Scientist: A glutamate in the N-terminal loop of our target, acylphosphatase, sits among the antibody's heavy-chain loops. The target sequence is MNRDSEMLRLHIFISGRVQGVGFRNFIRTKAEELNLTGWIKNLEDGRVEAVFAGRENKVKEISAAVQTGPSLARVDNVDSKQEEYVDEFDKFRIVF

The starting Fv, with heavy (HC) and light (LC) chains numbered sequentially, is VH: EVQLQQSGPELVKPGASVKVSCKASGYDITFHATYWVKQNHGESLEWIAYINTRYDHRFYNQKFQGKATVTLDKSSSTAFMHLNSLTSEDSAVYYCARGNSGFHFWGQGTLVTVSA VL: QAVVTQESALTTSPGETVTLTCRSSTGAITLDHDANWVQEKPDHLFSGLIGVLGIQYPGVPARFSGSLTGDKAVLTITGAQTEDEAIYFCALYYNNYWVFGGGTKLTVL

Modelled complex:
């Protein structure tokens, strides 16, 4: 039996050399592969902000990918919080 | 606001059955598992079972197989736990909890007392 | 079945940092155990503090943090307050079942 039946909404702020290094595309590709919904954007202060919504085990997988990032990135810090899951997104988007 | 409201205390005789209810508000009960937990004499906690009707998954602690049956009524947003063939060892406070792979929100508890 | 072990009691003072530990009889605790921390206040008032990935549940004060250190799960209270006097349970997930620790009674004097 699996426990991935639970749904998770994770809200993340990523600090470091994370803009201009393909970070958002790297994450969008992973989110699509994992059937996650939500969004990712660059912030004016240099951070990346994202929301991942979907099955818990897949949200755990993308959280690990965020810690690594694409080869050109340096991830210095990831601030995460759980938020209430609702069925609010139809796909994963890069937003501006 | 997320809340779990449980049914009131039960005083029953050995051999009887009880049905504990847990009414959820402030969220869609099908998005999260509902967990059931036993607290023995205000001390230890034992996980009993969980139910998630989004995927029709029910899992039981082996110790409670045949003792407990968990169900959920989506239309009333209420989870239920039925305990059968009660003995004095079943006297405890029983809780429901809502998960995000864990025990985030808890009901207020339902005292079950089994007395001859 | 696995056994989850916690300190039975700890005493701290307001403003102090205190750590509570959680150990598994099966070995090192990993992220797959989904270590949860739950607070029981007087009158059987239970609430979750720390959930999946060691992340605080919404509304939990910032002074509570969860981590994995060595072989164990740890709950840290940075700057304990008098209202933190409570019983703290950890729970570990073992591939389809959960086991609670015996609980730690924290006294804040």
């Amino acid at each position: 039996m699996n426990r991935d039946s639970e749904m998770l909404r994770l809200h993340i702020f990523i600090s470091g050399r994370v803009q201009g290094v393909g970070f958002r595309n790297f994450i969008r590709t992973k989110a699509e592969e994992l059937n996650l919904t939500g969004w990712i954007k660059n912030l004016e202060d240099g951070r990346v902000e994202a929301v991942f919504a979907g099955r818990e085990n897949k949200v755990k997988e993308i959280s690990a990918a965020v810690q690594t990032g694409p080869s050109l990135a340096r991830v210095d810090n990831v601030d995460s919080k759980q938020e209430e899951y609702v069925d609010e997104f139809d796909k994963f988007r890069i937003v501006f | 606001e997320v809340q779990l409201q449980q049914s009131g205390p039960e005083l029953v005789k050995p051999g009887a059955s009880v049905k504990v209810s847990c009414k959820a508000s402030g969220y869609d009960i099908t998005f999260h598992a509902t967990y059931w937990v036993k607290q023995n004499h205000g001390e230890s906690l034992e996980w009993i079972a969980y139910i998630n009707t989004r995927y029709d998954h029910r899992f039981y602690n082996q110790k409670f197989q045949g003792k407990a049956t968990v169900t959920l009524d989506k239309s009333s947003s209420t989870a239920f736990m039925h305990l059968n063939s009660l003995t004095s060892e079943d006297s405890a406070v029983y809780y429901c909890a809502r998960g995000n792979s864990g025990f985030h929100f808890w009901g207020q508890g339902t005292l079950v007392t089994v007395s001859a | 079945q696995a056994v989850v072990t916690q300190e039975s009691a700890l005493t701290t003072s307001p403003g102090e940092t205190v750590t509570l530990t959680c150990r598994s009889s099966t070995g090192a605790i990993t992220l797959d155990h989904d270590a949860n921390w739950v607070q029981e206040k007087p009158d059987h008032l239970f609430s979750g503090l720390i959930g999946v990935l060691g992340i605080q549940y919404p509304g939990v004060p910032a002074r509570f943090s969860g981590s994995l250190t060595g072989d164990k799960a740890v709950l840290t209270i940075t700057g304990a307050q008098t209202e933190d006097e409570a019983i703290y349970f950890c729970a570990l997930y073992y591939n389809n079942y959960w086991v609670f620790g015996g609980g730690t009674k924290l006294t804040v004097l």

Colleague: That is Glu6, hydrogen-bonded to HC Tyr35. Residues without HC or LC are the target's. All structures and binding effects here are computed, not measured. Each design is compared with the reference, the best so far.

Scientist: How does HC R54K with LC L53F compare?

Colleague: Binding is likely impaired. HC Arg54 only grazes Met7, and LC Leu53, in CDR-L2, rests against helical Lys60. A ring may fit there poorly, but with no reliable pose, neither substitution can be singled out.

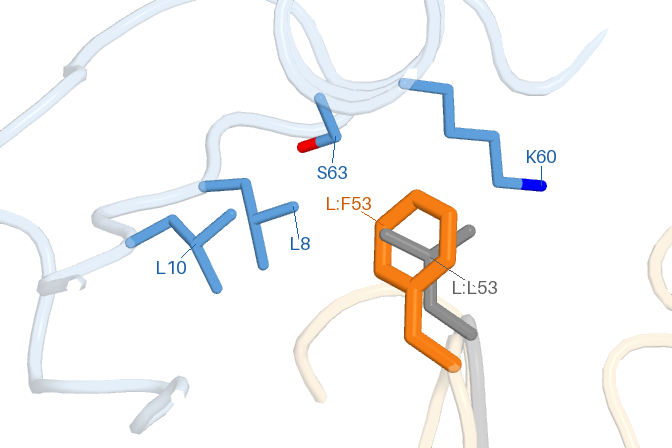
LC L53F near Leu8, Leu10, Lys60 and Ser63, with old side chains gray, new ones orange and target residues blue. Dashes in these pictures mark polar contacts in a single prediction; only those that persist from model to model count as bonds in the text.

Scientist: Does LC L53Y/Y93W help or hurt?

Colleague: It is predicted to hurt. Another ring replaces the leucine beside Lys60, while the CDR-L3 tyrosine against Arg3 grows larger. The complex is too uncertain to reveal new contacts.

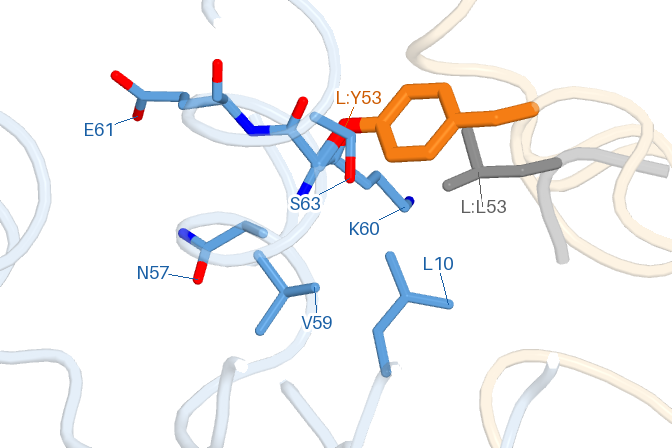
LC L53Y near Leu10, Lys60 and Ser63.

Scientist: HC F31R/H32R: keep or toss?

Colleague: Toss; predicted binding worsens. In CDR-H1, Phe31 lies along Tyr85, Val86 and Asp87, and HC His32 brushes Glu84. Arginines might seem suited to this acidic loop, yet no dependable pose emerges.

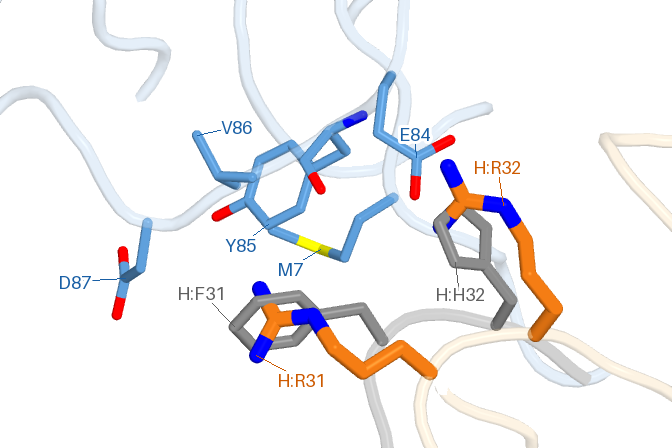
HC F31R/H32R near Met7, Glu84, Tyr85 and Asp87.

Scientist: What about HC F59Y/G99P with LC L53E/Y57P?

Colleague: Likely weaker than the reference, with an unresolved pose. Glutamate could in principle pair with Lys60, but LC Tyr57 loses the ring that meets Gln82. Prolines there and at HC 99, beside Glu6, may also strain the loops. HC Phe59 has no consistent partner to lose.

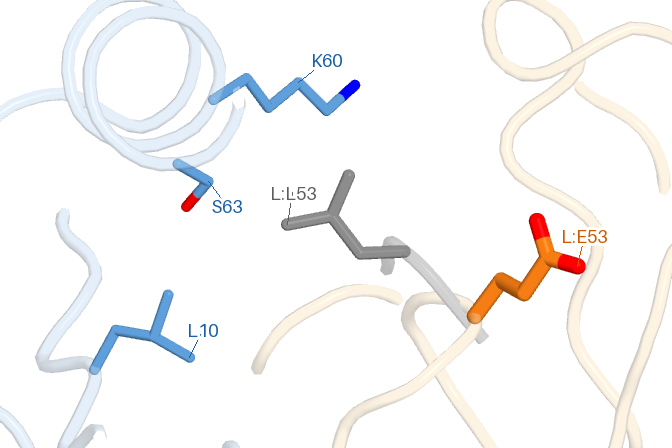
LC L53E, overlaid on the reference pose, near Leu10, Lys60 and Ser63.

Scientist: And HC F31L/F59W with LC V52L/L53N?

Colleague: That hurts in the prediction. It alters the ring beside Tyr85 and both aliphatic residues touching Lys60, of which LC Val52 also reaches Leu8. Without a trustworthy pose, the cause stays open.

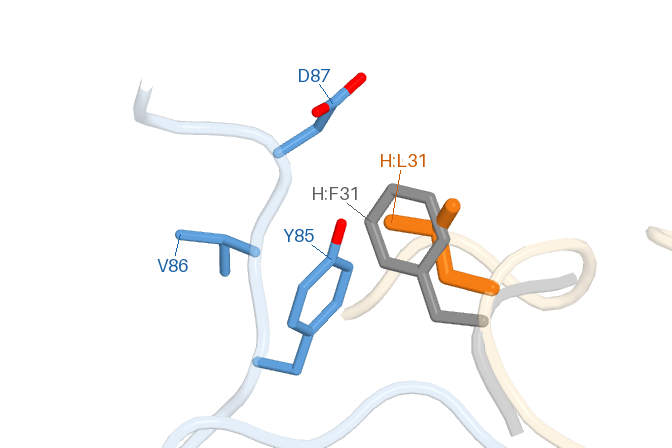
HC F31L near Tyr85, Val86 and Asp87.

Scientist: Would you keep HC H57K alone?

Colleague: Toss it; expected binding drops. This CDR-H2 histidine has no stable target contact, and the lysine version cannot be placed confidently, so contacts offer no explanation.

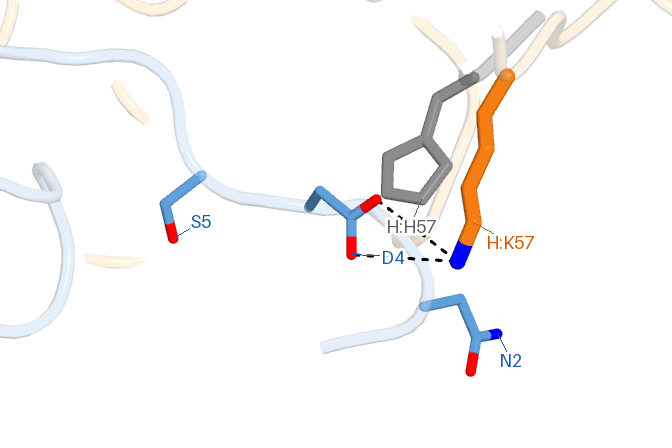
HC H57K near Asn2, Asp4 and Ser5.

Scientist: How does LC I55L fare?

Colleague: Binding likely improves, making this the reference. Isoleucine lies across the strand residues Ser80, Lys81 and Gln82. Leucine gives up Lys81 and adds a backbone hydrogen bond with Gln82, while HC Asn100 loses its backbone bond to Glu6. Moving the branch away from the backbone may suit this strand better.

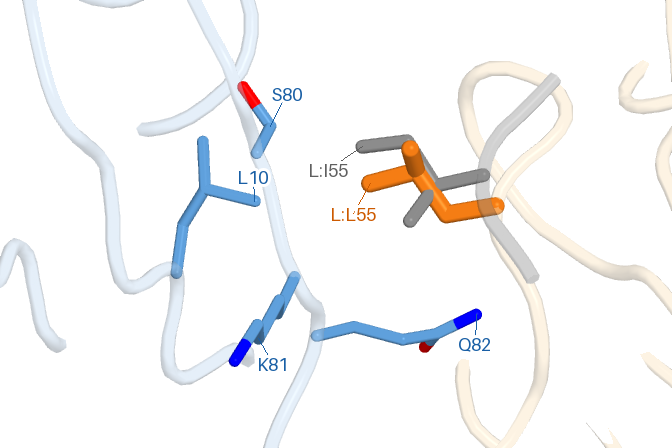
LC I55L near Ser80, Lys81 and Gln82.

Scientist: Does HC F31N/N52D/N100P with LC L55I help?

Colleague: It hurts badly, by prediction, and leaves no credible pose. It undoes the leucine and replaces HC Phe31, now also touching Met7, and HC Asn100, bonded to Gln82. HC Asn52 hydrogen-bonds to Ser5, including its backbone, and aspartate cannot serve as a donor there. Any of these could matter.

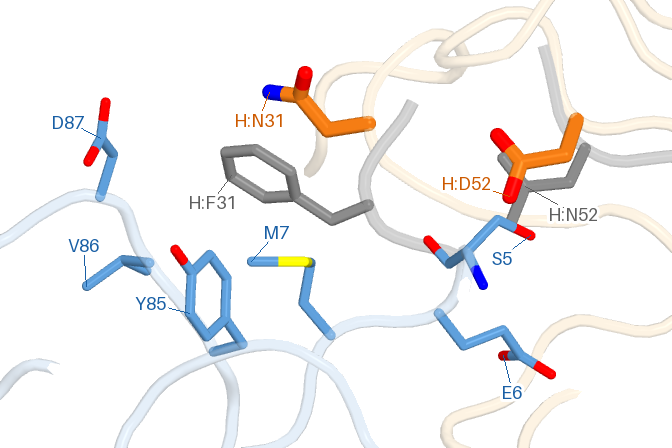
HC F31N/N52D, overlaid on the reference pose, near Ser5, Met7 and Tyr85.

Scientist: Keep or toss HC N100P/S101V?

Colleague: Keep; predicted binding improves greatly, and this becomes the reference. In CDR-H3, proline drops asparagine's bond to Gln82 and nestles against Glu6 and Leu8. Valine trades serine's hydrogen bond to Glu56 for packing and retains the backbone bond to Glu6. A stiffer, more nonpolar loop may fit better, though the substitutions share the credit. Elsewhere, HC Tyr50 meets Arg3, HC Arg54 nears the like-charged Arg55, and HC Phe31 leaves Val86 and Asp87.

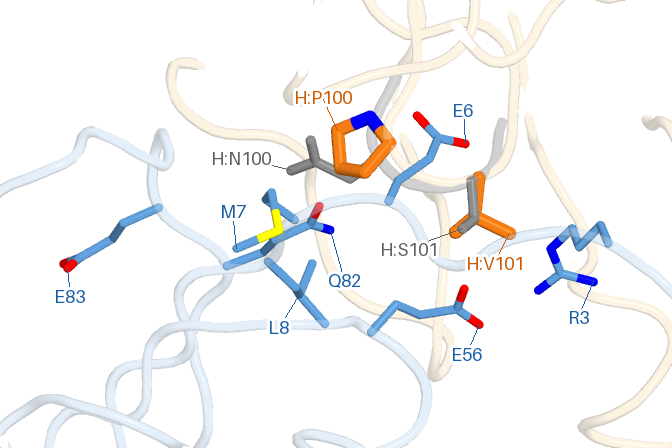
HC N100P/S101V near Glu6, Leu8, Glu56 and Gln82.

Scientist: What does HC P100K do?

Colleague: Binding is likely much impaired, and the pose becomes uncertain. Despite the acids nearby, lysine is a poor substitute for the ring against Glu6 and Leu8, suggesting that compactness or rigidity counts more than charge.

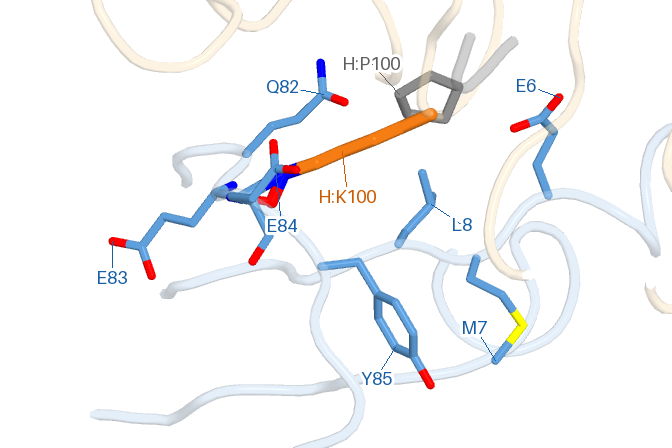
HC P100K near Glu6, Leu8 and Glu84.

Scientist: How about HC F31N/V101S with LC L55I/Q56R?

Colleague: It is expected to hurt considerably. HC Asn31 preserves the Met7 and Tyr85 contacts, and LC Arg56, like glutamine, only skims Gln82. HC Ser101 regains its Glu56 bond, and LC Ile55 touches Lys81 and makes the Gln82 backbone bond, which leucine lacks in the current reference. So that bond hardly explains leucine's advantage. The two reversions are plausible causes, but neither is isolated.

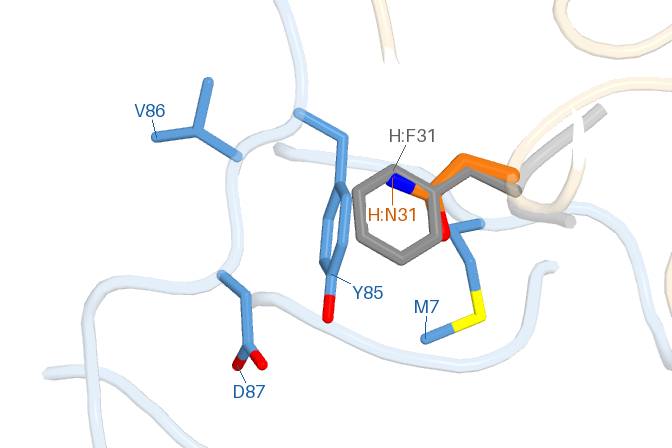
HC F31N near Met7, Tyr85, Val86 and Asp87.

Scientist: Is HC Y55L/F105H with LC L53I/Q56F one to keep?

Colleague: Toss; modelled binding falls sharply, with no settled pose. HC Tyr55 contacts Asp4 and both touches and hydrogen-bonds to Arg55, while the other positions are peripheral. Losing an aromatic ring beside that arginine may be the cost.

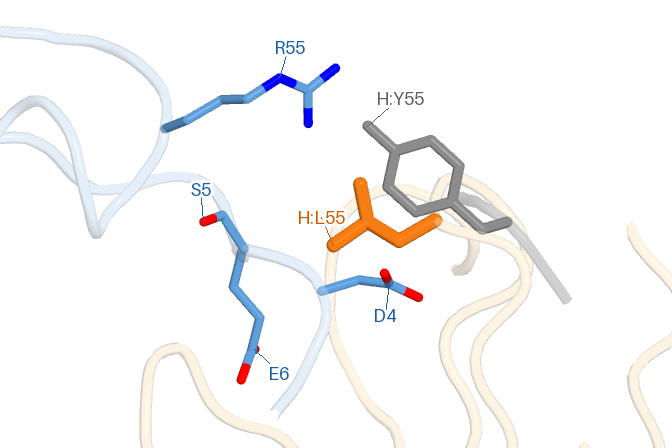
HC Y55L, overlaid on the reference pose, near Asp4 and Arg55.

Scientist: And HC G99A with LC N95S?

Colleague: Likely far weaker than the reference. Before and after, these positions just graze Glu6 and Asn2, respectively. But HC Phe31 loses Met7, and HC Ala33 loses a backbone bond to Glu6. Perhaps the added methyl shifts neighboring CDR-H1, though the serine could contribute.

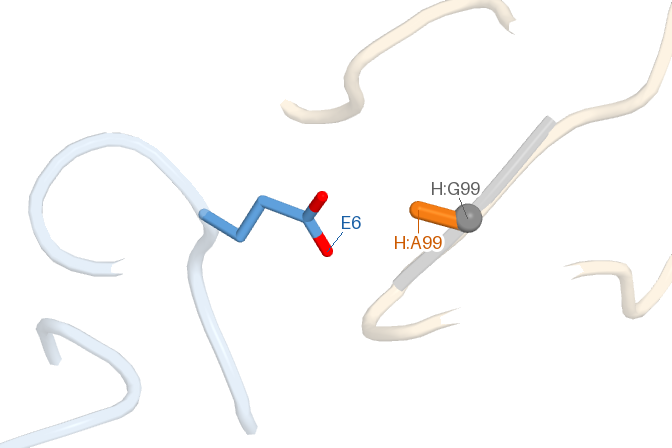
HC G99A near Glu6.

Scientist: Does HC R98Y/V101Q with LC D34Y/P58S help or hurt?

Colleague: It hurts predicted binding severely, and no convincing pose forms. The tyrosines remove salt bridges from HC Arg98 to Glu84 and from LC Asp34 to Arg3 and Lys60, probably outweighing any relief of repulsion between LC Asp34 and Glu56. Polar residues also replace the valine against Glu56 and the proline against Gln82 and Glu83.

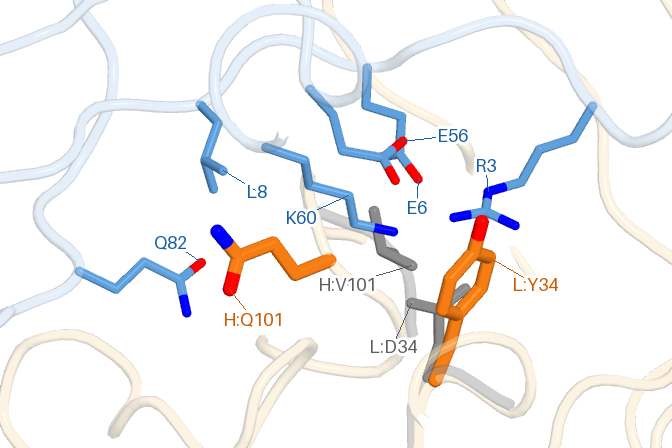
LC D34Y and HC V101Q, overlaid on the reference pose, near Arg3, Glu6, Glu56 and Lys60.

Scientist: Keep or toss HC F31N/Y55F/H57K with LC Y93W?

Colleague: Keep; computed binding improves, so this becomes the reference. HC Asn31 holds Tyr85 but releases Met7. HC Phe55 stays against Arg55, HC Lys57 against Asp4 and LC Trp93 against Arg3, each without its predecessor's hydrogen bond. Meanwhile, HC Asn52 bonds to the Ser5 backbone, and HC Arg54 leaves Arg55 to touch Met7 and form a salt bridge with Asp87, which may explain the gain. HC H57K alone is unfavorable in the starting design, so context seems to matter.

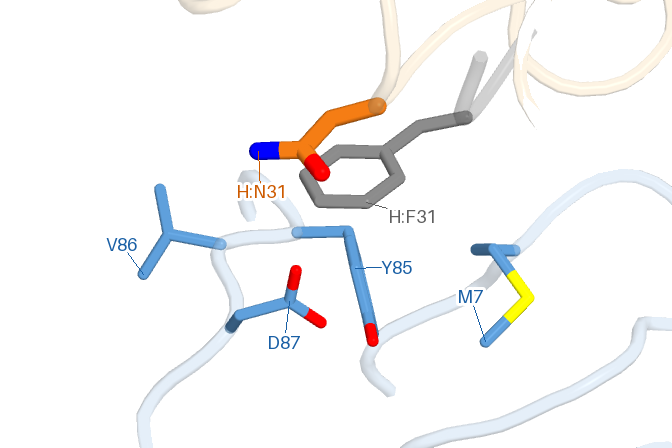
HC F31N near Met7, Tyr85, Val86 and Asp87.

Scientist: How does HC H32V with LC L55W compare?

Colleague: Binding is likely much impaired. Tryptophan extends leucine's contacts to Leu10 and Ser63, but valine forfeits histidine's hydrogen bonds to Glu84 and the Tyr85 backbone, merely brushing Glu6. HC Asn31 also loses Tyr85, and LC Pro58 loses Glu83. The extra bulk apparently fails to compensate, and may itself displace the loops.

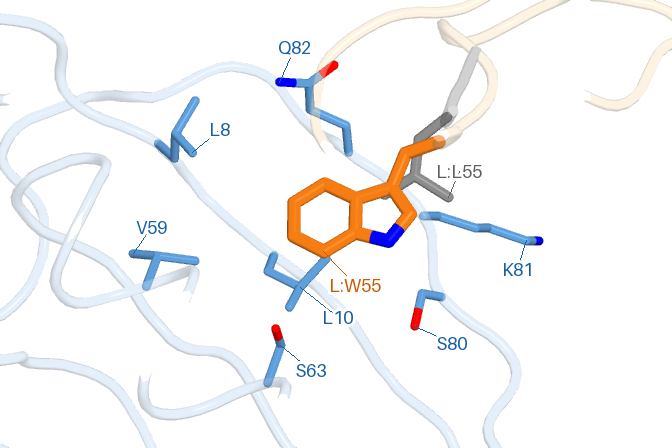
LC L55W near Leu10, Ser63, Ser80 and Gln82.

Scientist: Which design is best overall?

Colleague: The one carrying HC F31N/Y55F/H57K/N100P/S101V and LC I55L/Y93W, predicted to bind far better than the start, with a confident interface. Its sequence is VH: EVQLQQSGPELVKPGASVKVSCKASGYDITNHATYWVKQNHGESLEWIAYINTRFDKRFYNQKFQGKATVTLDKSSSTAFMHLNSLTSEDSAVYYCARGPVGFHFWGQGTLVTVSA VL: QAVVTQESALTTSPGETVTLTCRSSTGAITLDHDANWVQEKPDHLFSGLIGVLGLQYPGVPARFSGSLTGDKAVLTITGAQTEDEAIYFCALWYNNYWVFGGGTKLTVL

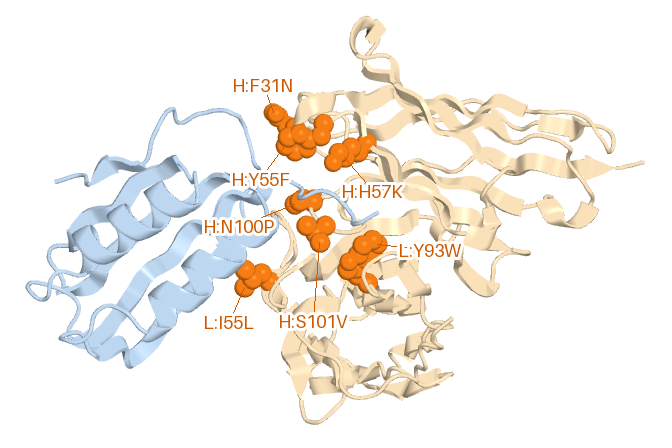
The final complex, with the target pale blue, the binder pale orange and side chains differing from the start as orange spheres.

Scientist: So what does this target want from a binder?

Colleague: The predictions favor compact, nonpolar HC Pro100 and Val101 against Glu6, Leu8 and Glu56, with HC Tyr35 bonding to Glu6. They favor leucine at LC 55 along Ser80 and Gln82, and aromatic rings at HC 55 and LC 93 beside Arg55 and Arg3. Polar partners complete the interface: HC His32 and Arg98 for Glu84, HC Arg54 for Asp87, HC Asn52 for Ser5 and LC Asp34 for Lys60.

They disfavor lysine at HC 100 and, less certainly because the substitutions come in groups, replacing HC Gly99 or LC Leu53, or trading those polar partners for nonpolar side chains. Adding positive charge near the target's acids, or simply adding contacts, is no dependable route to better predicted binding.